# Nanobody mutations at a site on a bacterial MmcQ/YjbR protein

A loop methionine stands out on the target, a bacterial DNA-binding protein of the MmcQ/YjbR family: in the starting model, several side chains of a nanobody (VHH) gather around it. All structures and binding outcomes here are predictions from modelled interfaces, not measurements.

Target sequence: MRANDFRRIALRMTDAIEGAHMGHPDFRVNGRIFATLHPDNKYGMVKLTPDAQQKFVRENPSSFTPENGAWGRQGCTRVQLTAVDEDTLGEAMTLAWQDAVKKRAAGRSKIKRPASPRRPSRKR

Starting nanobody: QVQLQESGGGLVQAGGSLRLSCAASGNTSSIGIMGWYRQAPGKEREFVAGIIGDYKGYADSVKGRFTISRDNAKNTVYLQMNSLKPEDTAVYYCAALSTEDMVMYWGQGTQVTVSS

Here is the predicted structure of the unmutated complex.
């Protein structure tokens, strides 16, 4: 697949908008990045849960690898655009979008009462 | 949650130098990218310089004049601005991208004014 195919699939997600960081395209829902394009246009990235990342990497090792360091440990998953097919990318993109939307909902409920973990969060 | 505080802005004559600092606090272990953006009056916010790991990136308009650096022990990023021009006049914003929540955090900005 090509960079424009990746962009098209990301922007089909509900409420997705395109932004950028350091001049590289990113795709956001409610202010959270769920996917990016690398500057070389050879790779994309999808932010999966660590469990979903492990599954995709195990089942599609030519197409999906963890990003380096803390990015990879947190679920940022590099996508080899020349190797991935549209259906597999569509599945990964949907899961990335769902994770970003789910985190938004959880964060909002906390603001309303001891919710959710209790207040503008403070991670230690 | 990451908080960012810029410092080092001010008034300087064309050809002069300034050094901006941005100190991060809060969940600093989650910060994957730090960088600088600027916004001149009536213009959109634009990328200036950024650092991810050992990689440093610059906008074409500042290459060779500005240098970004990072002190990981202090969770601080610096922007050394040399050979300043009136066109560099703007509010300079520090930004950080968290690997945990994938949200971009912004400082309040520091004014840089370059007089001719």
């Amino acid at each position: 697949m090509r960079a424009n195919d990746f962009r098209r699939i990301a922007l089909r997600m509900t409420d997705a908008i395109e932004g950028a960081h350091m001049g590289h395209p990113d795709f956001r829902v409610n202010g959270r990045i769920f996917a990016t394009l690398h500057p070389d246009n050879k790779y994309g990235m999808v932010k999966l849960t660590p469990d979903a990342q492990q599954k995709f990497v195990r089942e599609n090792p030519s197409s999906f690898t963890p990003e380096n360091g803390a990015w990879g440990r947190q679920g940022c998953t590099r996508v080899q655009l020349t190797a991935v097919d549209e259906d597999t990318l569509g599945e990964a993109m949907t899961l990335a979008w769902q994770d970003a939307v789910k985190k938004r909902a959880a964060g909002r409920s906390k603001i309303k009462r001891p919710a959710s973990p209790r207040r503008p969060s403070r991670k230690r | 949650q990451v908080q960012l505080q810029e410092s080092g802005g001010g008034l300087v004559q064309a050809g002069g130098s300034l050094r901006l600092s941005c100190a991060a606090s809060g969940n600093t272990s989650s910060i994957g990218i730090m960088g600088w953006y600027r916004q001149a009056p009536g213009k959109e916010r634009e990328f200036v310089a950024g650092i991810i790991g050992d990689y440093k990136g610059y906008a074409d308009s500042v290459k060779g004049r500005f240098t970004i650096s990072r002190d990981n022990a202090k969770n601080t990023v610096y922007l050394q601005m040399n050979s300043l021009k009136p066109e560099d006049t703007a509010v300079y914003y520090c930004a950080a991208l968290s690997t945990e929540d994938m949200v971009m955090y912004w400082g309040q900005g520091t004014q840089v004014t370059v007089s001719s």

Numbering is sequential along each chain and follows no antibody scheme. The methionine, target M22, touches binder I33, F47, I52 and Y55, and its backbone forms a hydrogen bond with binder Y37. The binder's CDR3 lies along the target strand carrying R32 and I33, and also reaches target H21 and the helical W71. Each variant is made from, and compared with, the best design so far, called the baseline.

## T99V and V103R

The T99V/V103R variant is predicted to bind less tightly than the baseline. In CDR3, V99 keeps the threonine's contact with target W71 and adds Q74. R103 hydrogen-bonds to the backbone of target N30 and touches G31, but it also puts a positive charge near target R32, where valine offered a neutral surface. The pose shifts. Repulsion may contribute, although the mutations are not separated. Neither is kept.

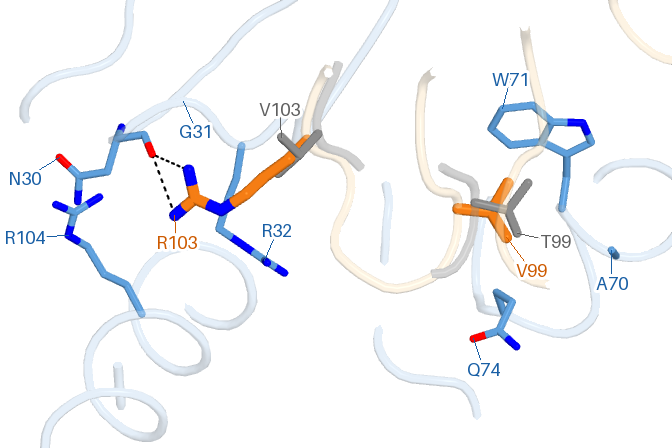
V103R and T99V near target N30, G31, R32, W71 and Q74, with old side chains in gray, new ones in orange and target residues in blue. Dashes in these pictures mark polar contacts in a single prediction; the discussion ignores those that don't recur across predictions.

## G50L

With G50L, predicted binding is far worse. The CDR2 glycine only grazes target M22, and the leucine variant has no reliable modelled pose. Leucine may disturb the binder residues grouped around the methionine, but no contacts are available to confirm this. The baseline stands.

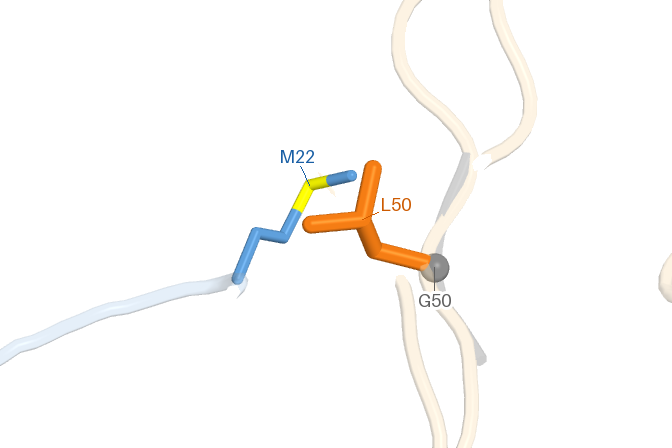
G50L beside target M22, with the variant laid onto the earlier design's pose.

## V103T and M104P

Together, V103T and M104P probably impair binding severely. In the baseline, these CDR3 residues rest against target R32 and H21, respectively; the variant cannot be placed with confidence. Threonine adds polarity, while proline removes a backbone NH and constrains the chain close to where it pairs with the target strand. Either could be responsible, and both are dropped.

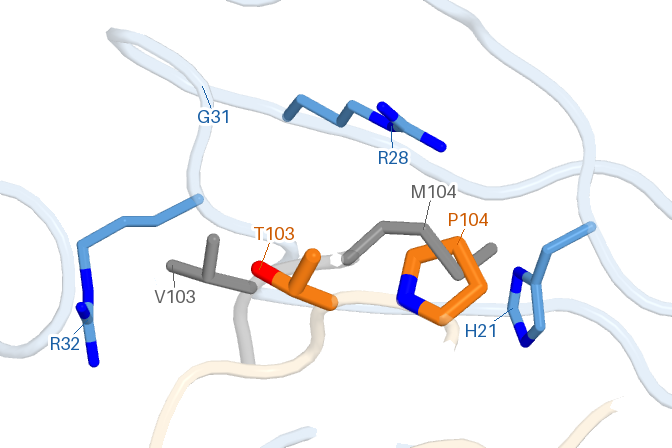
V103T and M104P with target H21, R28, G31 and R32.

## M102F

The M102F variant is expected to bind far less tightly than the baseline. Binder M102 forms a backbone-to-backbone hydrogen bond with target I33 and fits its side chain among target I33, K47, W71 and C76. Phenylalanine yields no dependable pose, suggesting that this space accommodates a flexible chain better than a rigid ring. Methionine stays.

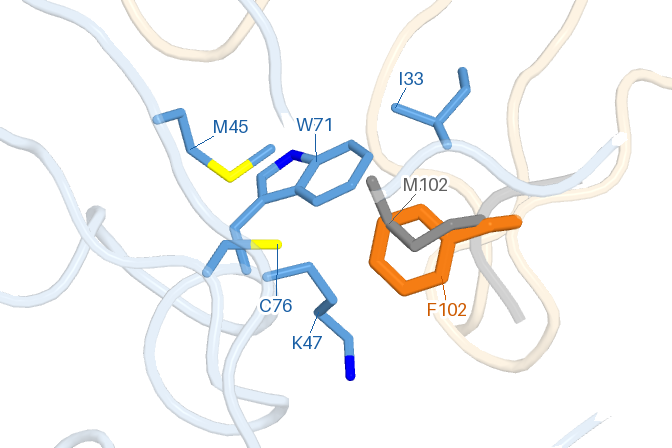
M102F among target I33, M45, K47, W71 and C76.

## G32D and I51M

For G32D with I51M, the prediction is weaker binding. In CDR1, D32 touches and hydrogen-bonds to target W71, which glycine hardly reaches. In CDR2, M51 has no consistent target contact, whereas isoleucine brushes M22. The pose moves and binder I52 loses target M22, which may outweigh the new hydrogen bond. The pair is discarded.

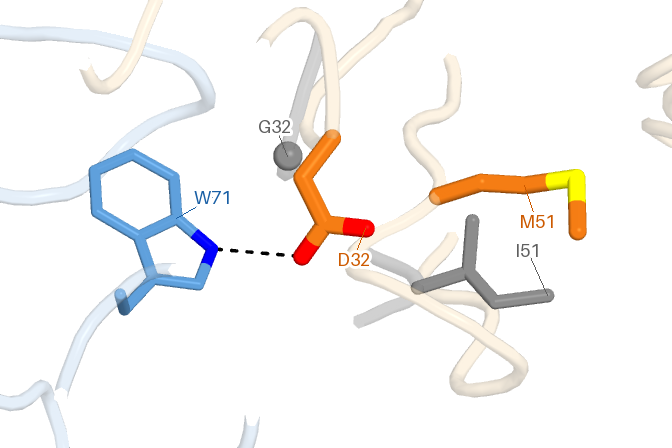
G32D and I51M, with target W71.

## G32Q and L97H

G32Q and L97H together are likely to weaken binding greatly. Binder G32 lies at the edge of target W71, while L97 in CDR3 contacts target H21, I33 and W71. The variant's position on the target is unresolved. A polar histidine may suit that largely nonpolar patch poorly, but the glutamine could also be at fault. The baseline is unchanged.

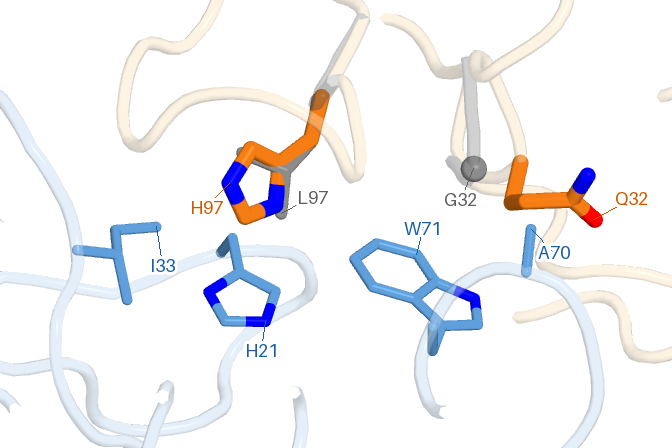
L97H and G32Q near target H21, I33, A70 and W71, with the variant laid onto the earlier design's pose.

## G32L and G50A

The G32L/G50A variant has much lower predicted affinity than the baseline. The two glycines make only marginal contact, with target W71 and M22 respectively, and replacing both leaves no credible pose. Glycine may matter here for its backbone freedom, though the contacts cannot show this. Both glycines are retained.

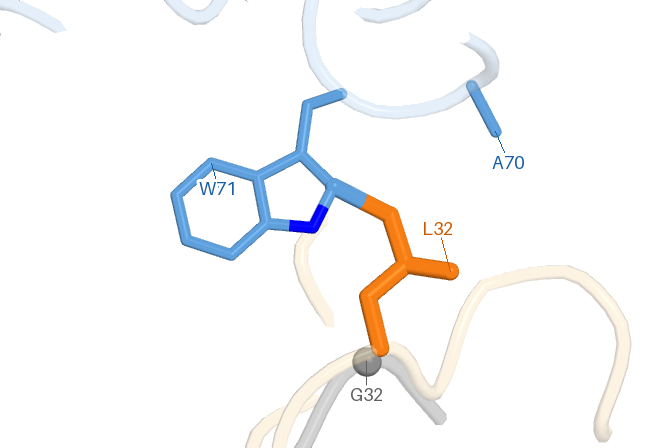
G32L beside target A70 and W71.

## G50F and D101E

With G50F and D101E, modelled binding is worse. F50 lies against target M22 and H24, and E101 preserves the aspartate's backbone hydrogen bond to target R32. In the shifted pose, binder Y37 and M104 gain packing against M22 and binder F47 meets target G23, but binder I52 loses M22. Since a large ring at position 50 still permits a pose, size alone cannot explain the leucine and alanine variants. Neither mutation is adopted.

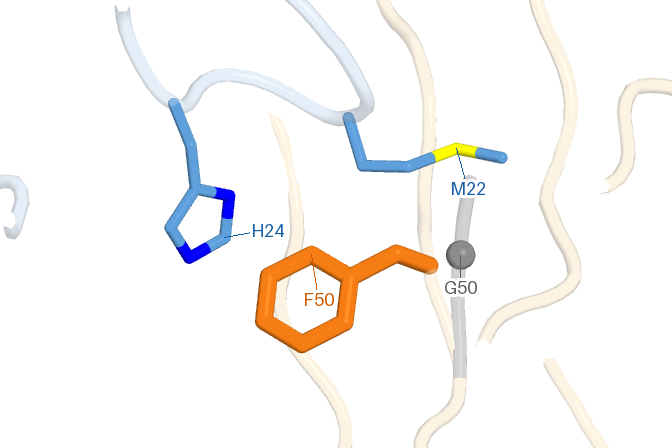
G50F beside target M22 and H24.

## I33R

I33R probably impairs binding. The CDR1 arginine keeps the isoleucine's contacts with target M22 and W71 and adds contact and a hydrogen bond with H21. As the pose adjusts, binder I52 reaches target H24 and binder M104 reaches M22, but binder M102 loses target C76 and V103 loses target R32. The long, charged side chain appears to gain its bond at the expense of CDR3 seating, and isoleucine remains.

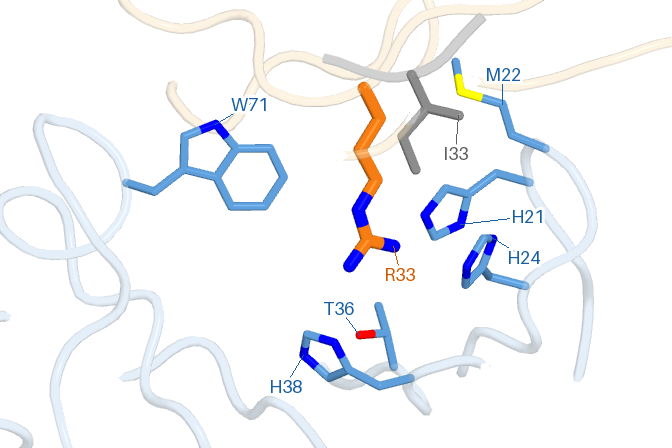
I33R with target H21, M22, H24 and W71.

## V103L and M104F

The V103L/M104F variant is predicted to bind more tightly than the baseline. L103 covers target G31 as well as R32, and F104 extends the methionine's contact with target H21 to R28 and I33. The larger nonpolar side chains plausibly cover the strands more fully, although their contributions are not separated. Meanwhile, binder Y37 loses its hydrogen bond to target M22, L97 loses target H21, and M102 loses target W71. This variant becomes the baseline.

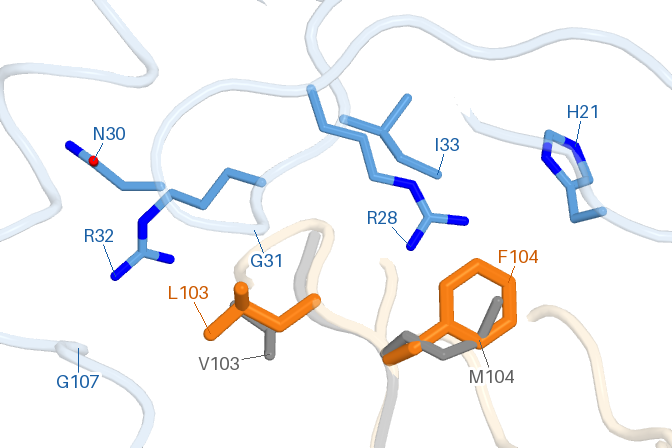
V103L and M104F with target H21, R28, G31, R32 and I33, with the old binder laid onto the new pose.

## L97Q and T99I

For L97Q with T99I, computed binding is far worse. Q97 scarcely reaches target I33 and W71, against which leucine sits firmly. I99 adds target A70 to the W71 and Q74 contacts that threonine makes in this baseline. The pose shifts, and binder Y37 regains its hydrogen bond to target M22. Lost nonpolar packing at position 97 is a likely cost, and the pair is not kept.

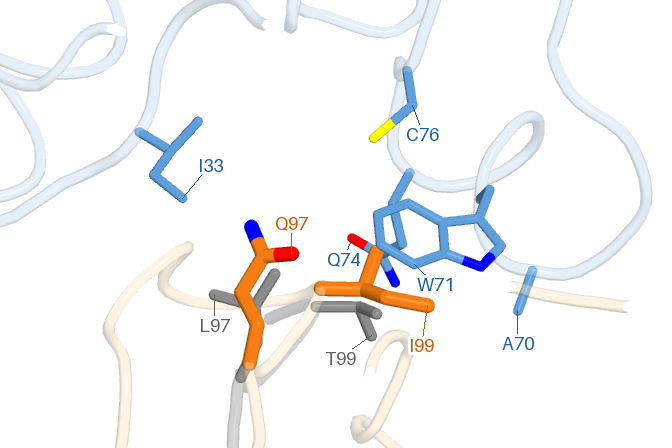
T99I and L97Q with target I33, A70, W71, Q74 and C76.

## L103N and F104Y

L103N and F104Y together probably impair binding sharply. Baseline L103 lies against target G31 and R32, and F104 against target H21, R28 and I33. No trustworthy pose emerges for the variant. Both mutations add polar groups, which are costly to bury without hydrogen-bond partners and may therefore suit this surface poorly. The baseline holds.

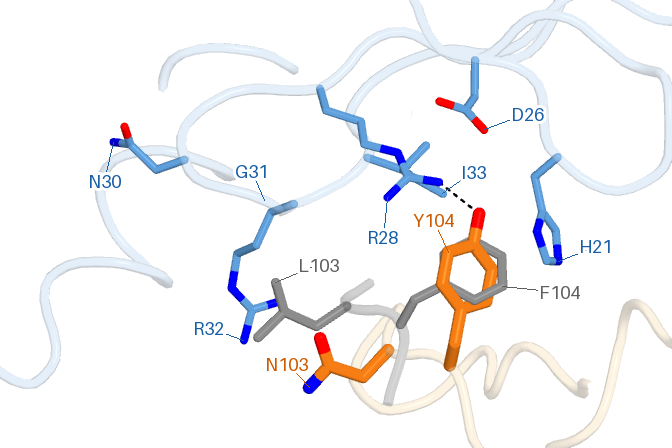
F104Y and L103N with target H21, R28, G31, R32 and I33.

## I52V and F104W

The I52V/F104W variant is expected to bind much less tightly than the baseline. In CDR2, isoleucine now spans target M22 and W71, whereas the shorter valine reaches only M22. W104 keeps target H21 and I33 but loses R28, and the pose changes. Each position gives up a contact, so the cost cannot be assigned to one of them. Both mutations are set aside.

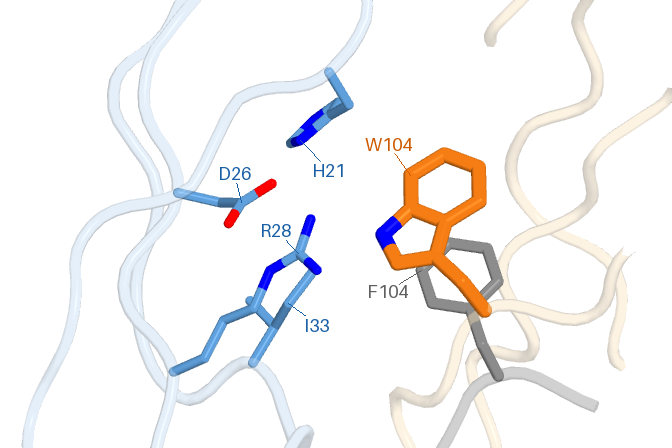
F104W with target H21, D26, R28 and I33.

## E100V

With E100V, predicted binding is better. The CDR3 glutamate only skims target Q74 and K103, and valine touches these and K47 just as lightly. The pose shifts, and binder M102 recovers its contact with target W71. The mutation's own contacts do not explain the gain, particularly as it removes a negative charge near lysines; an indirect effect on loop seating is possible. E100V joins the baseline.

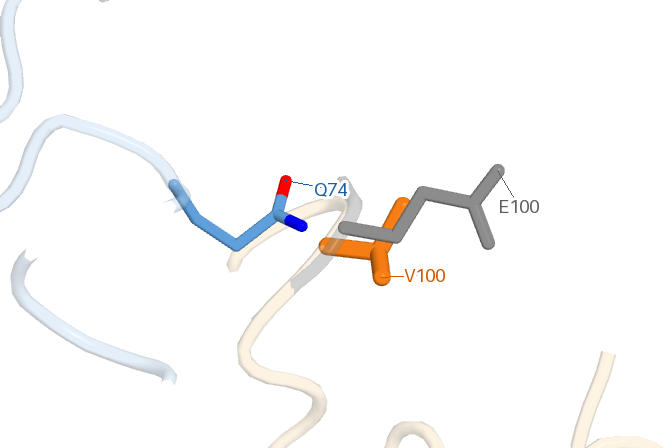
E100V beside target Q74.

## Y55P and L97F

Y55P and L97F together are likely to reduce binding substantially. In CDR2, tyrosine rests on target M22, while proline makes no stable target contact. F97 touches target I33 and W71 as leucine does, but the pose moves and binder M102 loses W71. Reduced cover of M22, altered loop shape or the bulkier ring could each contribute. Neither mutation is carried forward.

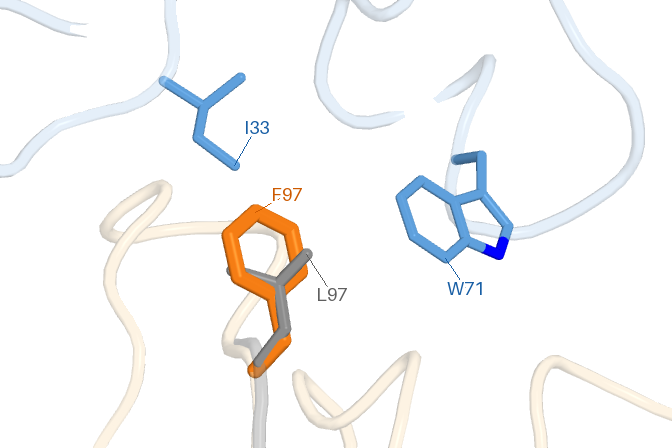
L97F with target I33 and W71.

## G57K and T99I

The G57K/T99I variant is predicted to bind more tightly than the baseline. In CDR2, K57 lies against target M22 and hydrogen-bonds to its backbone, where glycine is almost out of reach. I99 contacts target A70, W71 and Q74, compared with W71 alone for threonine in this baseline, while binder M102 loses W71. T99I also appears in the poorer L97Q variant, so its effect alone remains unknown. Both mutations are carried forward.

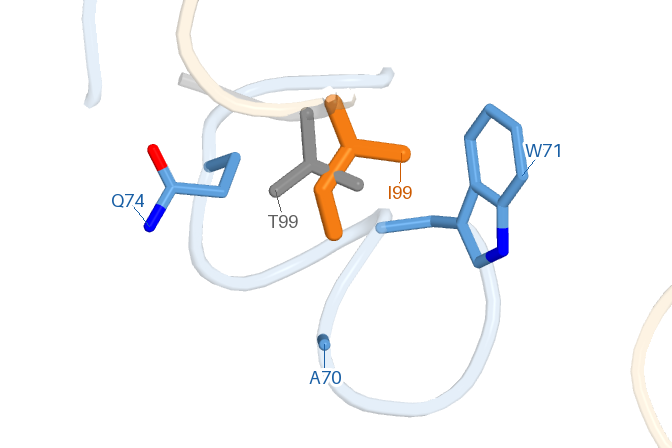
T99I with target A70, W71 and Q74.

## The final design

The best design overall carries G57K, T99I, E100V, V103L and M104F. It is predicted to bind far better than the starting nanobody, and its interface is modelled with confidence. That model also places binder framework residue R45 against target P117.

Final sequence: QVQLQESGGGLVQAGGSLRLSCAASGNTSSIGIMGWYRQAPGKEREFVAGIIGDYKKYADSVKGRFTISRDNAKNTVYLQMNSLKPEDTAVYYCAALSIVDMLFYWGQGTQVTVSS

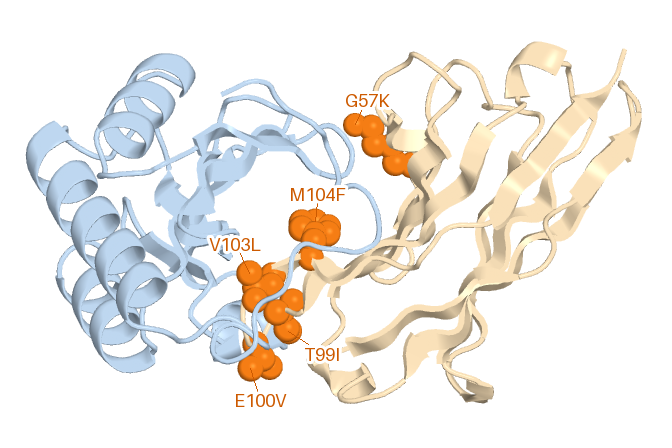
The whole final complex, with the target in pale blue, the binder in pale orange and side chains that differ from the start as orange spheres.

## What the target wants from a binder

The predictions favor a largely nonpolar enclosure of target M22, formed by binder I33, F47, I52 and Y55, with K57 supplying a hydrogen bond to the methionine's backbone. Around target W71 they favor aliphatic side chains, with binder I33, I52, L97 and I99 all making contact. At the lightly contacting binder position 100, valine is preferred to glutamate.

Along the target strands, the favored designs keep the backbone hydrogen bonds from binder D101 to target R32 and from binder M102 to target I33. Position 102 prefers flexible methionine to phenylalanine. Leucine at 103 and phenylalanine at 104 are the best pairing tried, covering target G31 and R32, and H21, R28 and I33, respectively.

The predictions argue against arginine at binder position 33 and against replacing binder G50. They also disfavor variants that replace binder G32 or L97, place polar or positive groups at 103, or put proline, tyrosine or tryptophan at 104, although those changes are seen only in pairs. An added hydrogen bond is no assurance of better predicted binding here, especially when it comes with lost packing around target M22 or along CDR3.